# A minibinder against a Flavobacterium TonB C-terminal domain

The target was a TonB C-terminal domain-containing protein from an unclassified Flavobacterium. All structures and binding effects described here were computed, and none was measured.

Target sequence: MKNLLLSLSLLLSLTALSQEKGIETEIANASFQTVPETDNTIYNTPELRPEFPGGITAFLQFVSTRFVTPATTEAINGNLLVTFVIEKDGTLTDIKVLRDLGFGTGQEAVRVLQQSPKWKAGIQNGRPVRTRFSLPIRIVTTPDTPAETGK

Starting design: QRRRRKEMEEMLKIAKRQLEKNGGKVVILAFGFPELFGYDEEEQEEFNRLFDEIVEEYRRRRRQ

The two are predicted to dock like this:
Amino acid sequence: MKNLLLSLSLLLSLTALSQEKGIETEIANASFQTVPETDNTIYNTPELRPEFPGGITAFLQFVSTRFVTPATTEAINGNLLVTFVIEKDGTLTDIKVLRDLGFGTGQEAVRVLQQSPKWKAGIQNGRPVRTRFSLPIRIVTTPDTPAETGK
Amino acid sequence: QRRRRKEMEEMLKIAKRQLEKNGGKVVILAFGFPELFGYDEEEQEEFNRLFDEIVEEYRRRRRQ
Repeated sequence: MKNLLLSLSLLLSLTALSQEKGIETEIANASFQTVPETDNTIYNTPELRPEFPGGITAFLQFVSTRFVTPATTEAINGNLLVTFVIEKDGTLTDIKVLRDLGFGTGQEAVRVLQQSPKWKAGIQNGRPVRTRFSLPIRIVTTPDTPAETGK
Repeated sequence: QRRRRKEMEEMLKIAKRQLEKNGGKVVILAFGFPELFGYDEEEQEEFNRLFDEIVEEYRRRRRQ
């Protein structure tokens, strides 16, 4: 497709290589005007998912190294559920706790996610879009940590 | 994907390290959220089983 398929799309109306530039620019400008900056839709499943820099294992390390498990006398074993929006510029917004385990764990998840580096935004129709993620965080404390009772 | 199995193994290593460092406390991401990570229910069940084995093994060692 290296040749002038474009000229046939443009037979559709396009022609030689140097003419491709002008027509492609015109088409691209039209596409820009109709879509990019006015589309504030939040997607759940964009064509390309957002990505944390370094992937899922880097994200786990980011969360696990910053998340402070509460000092409680009761064992915790459950899934904390949070949701957030990854913006077109990769920042996280609208961080909400959908299912809290108590003991301050919901607030701690929000605190940690607020420290996130920018993600790579989701892509829809070749353009960055806002994407909603829901994230279960498994928190386990074991009965082998009797720490503060030594008072 | 073969890459996803590597990711699961790496996450389990991180969880194990946390258990050792934090006296039996661990915070990890749960699988089974296909929109986020692309893992299905069977992969989530396998991860949860392996994670529970790591926690049980840690508890056994501390029960000296």

The 64-residue binder laid a short strand alongside the target's, with backbone hydrogen bonds from binder G24, V26, I28 and A30 to target T142, V140, R138 and P136, respectively. Its first helix rested on the target helix bearing I56, T57, L60, Q61 and S64. The loop after the binder's strand reached target R49, F133 and L135, and from the second helix, D52 formed a salt bridge with target R138.

Each candidate was made from the working design, the best so far, and compared with it.

## The first helix and the strand

M11K+L29F+Y39Q scored below the starting design. No reliable pose emerged, so its contacts were unknown. Binder M11 had lain against target I56 and L60, L29 against target F59, L60 and L135, and Y39 had grazed target I56. A charge or a bulky ring may have fitted this nonpolar patch poorly.

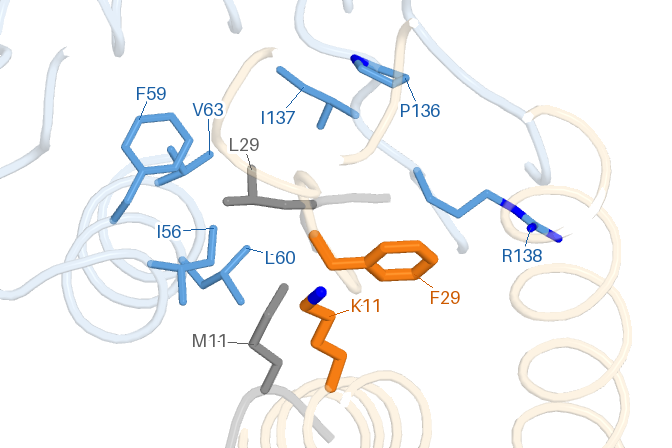
L29F and M11K near target I56, F59 and L60, with old side chains gray, new ones orange and target residues blue. Only one of the repeated predictions is pictured each time, with dashes for its possible hydrogen bonds; only those that persist from model to model count as bonds in the text.

With M11Q+L29I+R59Q, the modelled interaction got weaker. Binder Q11 kept target L60 but lost I56, while I29 left target F59, L60 and L135 and only skimmed P136 to R138. In the second helix, Q59 hardly reached target T142, where arginine had rested. Thinner nonpolar packing was a plausible cause.

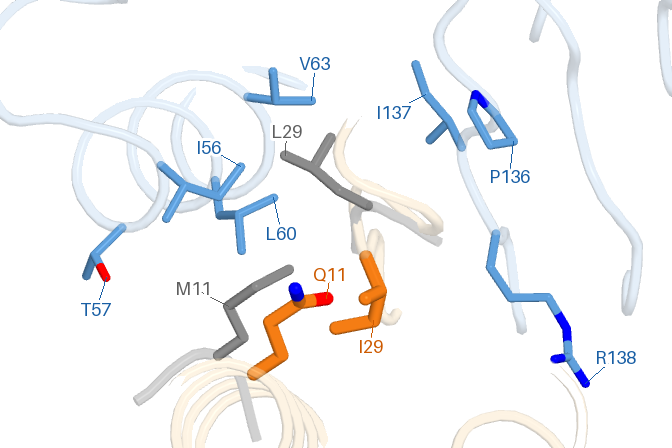
L29I and M11Q beside target I56, L60 and P136 to R138.

E7K+G38A came out behind in the prediction. Binder E7 had leaned on target I56 and T57, and G38 had brushed target R49, but neither replacement held a stable contact. The binder shifted, and its first helix lost packing against target T57, Q61 and S64. Either the charge reversal or the less flexible loop could have moved it.

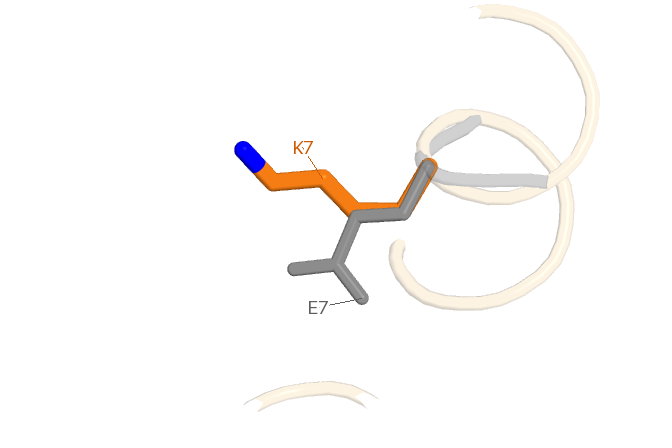
E7K with the old binder laid onto the new pose, and no target residue close enough to draw.

I28V+L29P improved predicted binding and became the working design. Binder V28 kept its packing on target L60 and its backbone bond with target R138. P29 still met target F59 and L60, exchanging L135 for V63. Proline's compact ring may have filled this spot while stiffening the strand, though its contribution could not be separated from valine's.

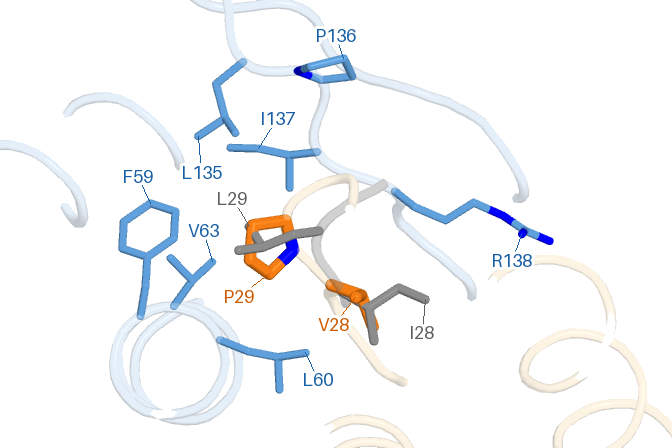
L29P and I28V among target F59, L60, V63, L135 and R138.

## The loops flanking the strand

K25I+F37K sharply reduced predicted binding. Binder I25 retained target T69 but lost T141. The ring of binder F37 had covered target I56 and F59, whereas lysine only grazed target R49, a like charge. Uncovering that nonpolar surface seemed the likelier cost.

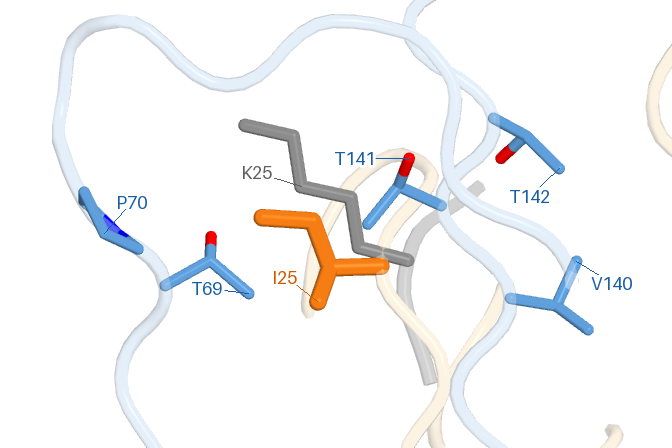
K25I beside target T69, T141 and T142.

V26P+F37L+G38S scored far below the working design. The model could not place it with confidence. Binder V26 had bonded to the backbone of target V140, and proline lacks the amide hydrogen used in strand pairing. Leucine also removed the aromatic ring from target I56 and F59, and serine restricted the loop near target R49. Any of these could have mattered.

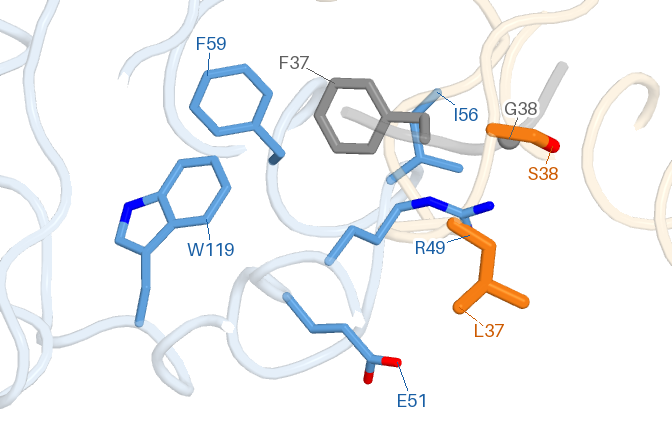
F37L and G38S near target R49, I56 and F59, with the variant laid onto the earlier design's pose.

Computed binding fell steeply with F33M+F51Y. Binder F33 had sat on target S134 and P136, and F51 on target R138 and V140. Neither new residue maintained a contact. Methionine lacks a flat ring to lay against proline, and tyrosine's hydroxyl may have been hard to accommodate.

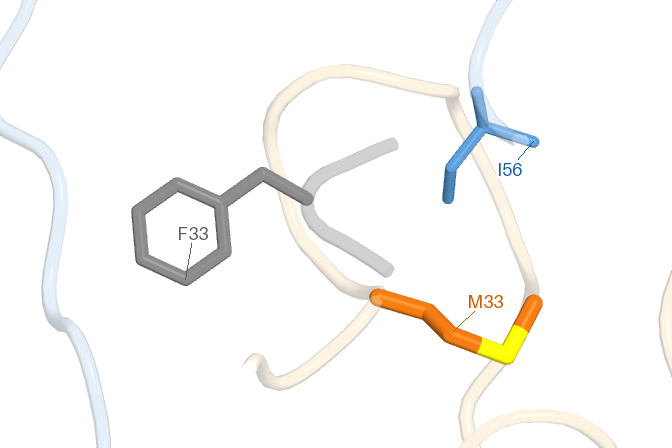
F33M and target I56, with the old binder laid onto the new pose.

L36Y+R59L finished far behind in the prediction. Binder Y36 touched target F133 but lost W119, suggesting that it was too large for the site between them. L59 rested on target T142, but its side chain could not replace arginine's hydrogen bonds to that residue and the T141 backbone.

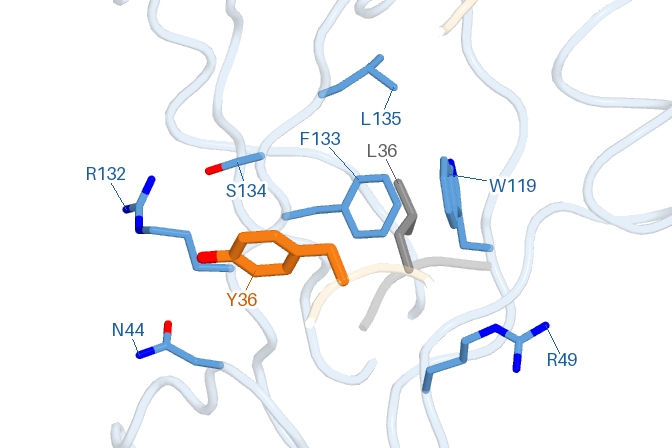
L36Y near target R49, W119 and F133.

K25N+E35S made the modelled interaction stronger, and both changes were carried forward. Binder N25 preserved lysine's packing on target T69 and T141 and added a hydrogen bond to the T142 backbone, a natural role for a short amide. S35 gave up glutamate's contact with target T45 and lay lightly near R49 and F133. Elsewhere, binder F37 gained target W119, while F33 left target P136. The new bond may have helped, but it was not tested alone.

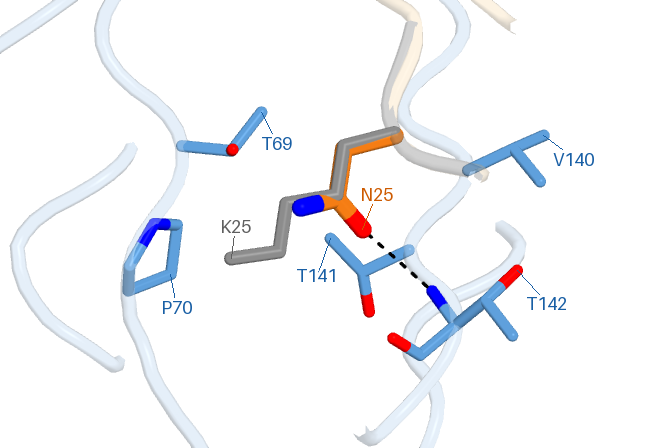
K25N beside target T69, T141 and T142.

## The helix faces and neighboring loop residues

E10R+Y39W left predicted binding essentially unchanged, and the working design stayed. Binder R10 lay on target T57 as glutamate had, and W39 on target I56 as tyrosine had. These positions appeared to tolerate a charge reversal and a larger ring, at least together.

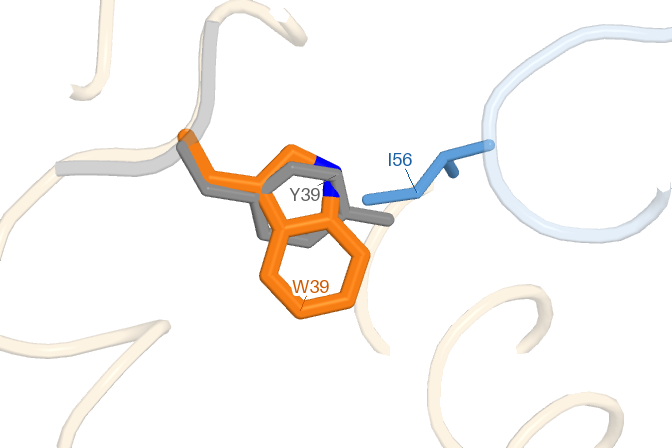
Y39W beside target I56.

G24Y+G32F drove computed binding far down. Binder G24 had hydrogen-bonded to target T142, but tyrosine lost that bonding and merely brushed the surrounding residues. F32 packed against target P136, which glycine had hardly touched. The added contact did not compensate, perhaps because these loops needed backbone shapes that glycine adopts most easily.

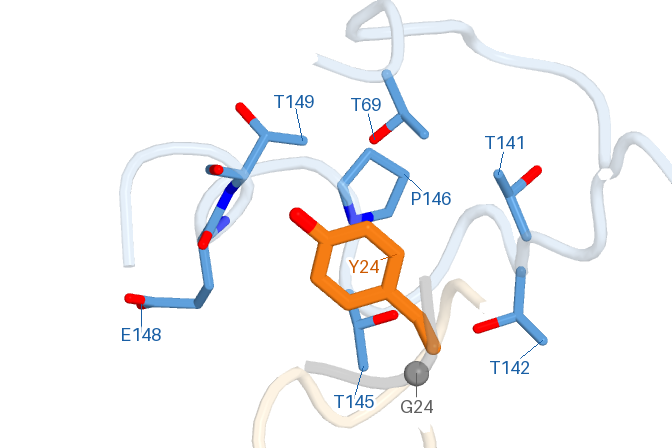
G24Y near target T141, T142 and T145.

The modelled interaction became much weaker with M11L+I14Q. Binder L11 held target I56 and L60 but lost T57, and Q14 held target L60 but lost Q61. Binder N25 and V28 also shed contacts. Placing a polar amide against the target's leucine may have loosened the helix and its neighbors.

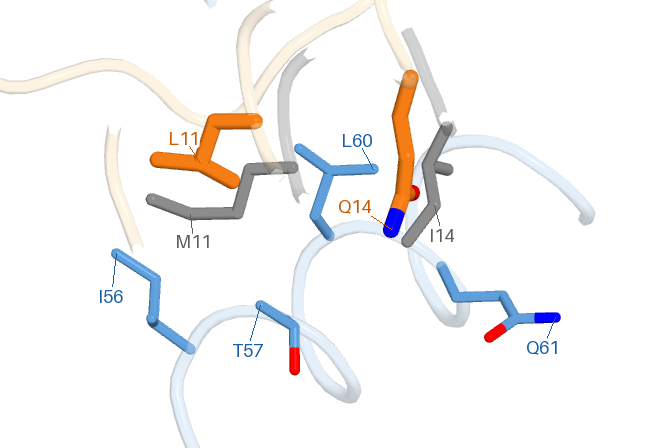
M11L and I14Q facing target I56, T57, L60 and Q61.

For F47E+D52L, predicted binding was greatly reduced. Leucine removed the salt bridge from binder D52 to target R138, and a new hydrogen bond to that arginine from binder N48 did not make up the loss. Binder F47 had only grazed target L60, and glutamate made no lasting contact, but the added charge could also have disturbed the binder's own core.

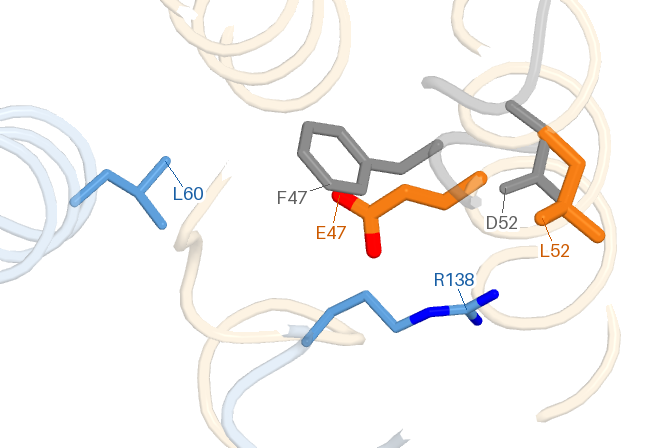
D52L and F47E with target L60 and R138.

G32I+S35L scored well below the working design. Binder I32 packed on target P136 and L35 on target F133, both closer contacts than before, while binder M11, V28 and P34 lost packing. The bulkier loop may have displaced the rest of the interface.

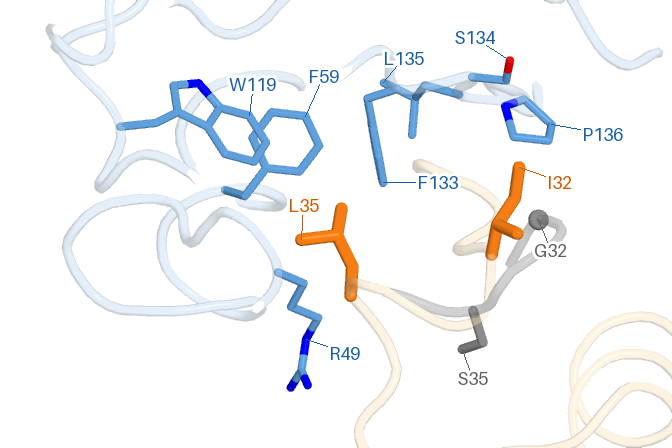
S35L and G32I near target F133 and P136, with the old binder laid onto the new pose.

## The nonpolar surface around the target helix

M11A+F31P+L36P came out ahead in the prediction and became the working design. Binder P36 stayed against target W119 and F133, lost P50, and gained a backbone hydrogen bond with target F52, presumably through its carbonyl. A11 touched only target I56, and P31 left that residue to skim target P136. Binder I14 now reached target T57, which M11 had covered. A stiffer loop and the new bond may have outweighed the lost bulk, though no single change could be credited.

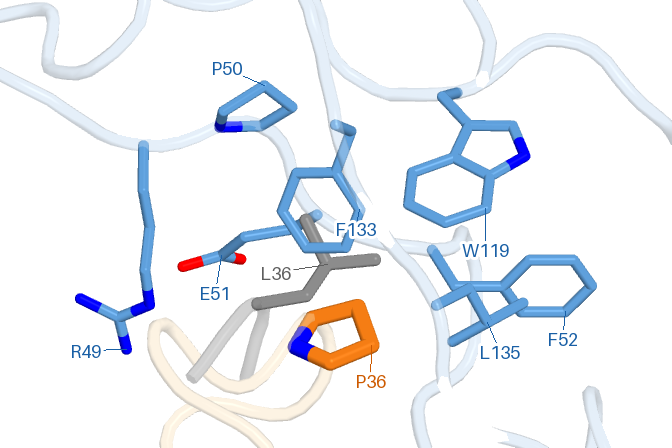
L36P among target P50, F52, W119 and F133.

Computed binding went down with V26A+V27A. Binder A26 preserved the backbone bond with target V140, but A27 reached only target F67, where valine had also met V63 and I139. Alanine probably underfilled that pocket, and it also favors strands less than valine does.

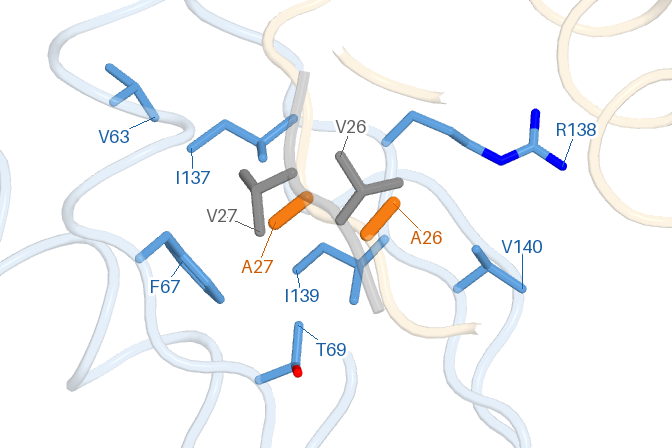
V27A and V26A near target V63, F67, I139 and V140.

I14L+G38P weakened the modelled interaction considerably. Binder L14 kept target L60 but traded T57 and Q61 for S64, and the pose shifted, pulling binder E10 and A11 off the target helix. Neither glycine nor proline at binder position 38 had a lasting target contact, so any effect there probably came through loop shape.

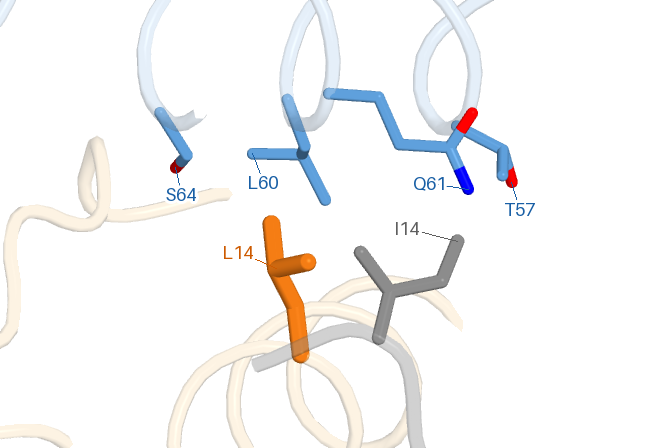
I14L facing target T57, L60, Q61 and S64.

## The resulting complex

The best design overall carried M11A+K25N+I28V+L29P+F31P+E35S+L36P. Its predicted binding was far better than the starting design's, and its interface was modelled with confidence.

Final design: QRRRRKEMEEALKIAKRQLEKNGGNVVVPAPGFPSPFGYDEEEQEEFNRLFDEIVEEYRRRRRQ

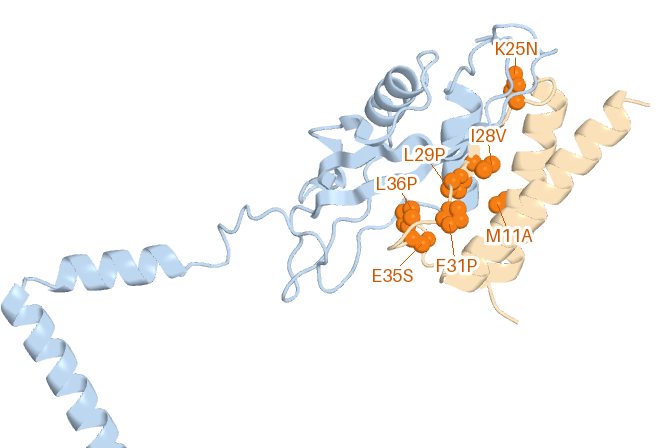
The whole final complex, with the target pale blue, the binder pale orange and side chains that differ from the start as orange spheres.

## What the target wanted

The predictions favored backbone pairing from binder G24, V26, V28 and A30 along target T142 to P136, with N25 adding polar bonds to target T69 and T142. They favored compact nonpolar side chains against the target helix and its surroundings: binder I14 and V28 on L60, P29 on F59 and L60, and V27 among V63, F67 and I139. Alanine sufficed at binder position 11.

In the binder's loop, the preferred arrangement put P36 against target W119 and F133 and the aromatic F37 over target I56 and F59. From the second helix, F51 covered target R138 and V140, the acidic D52 paired with target R138, and R59 bonded to the target's T141 backbone.

Predicted binding fell in candidates that put polar or charged side chains at binder positions 11, 14 or 37, proline at 26, alanine at 27, or large residues at 35 or 36. It also fell whenever G24, G32, F33, G38 or D52 was replaced. Because every candidate combined changes, these preferences remained inferences, but added bulk was repeatedly less successful than small residues that preserved the backbone bonds.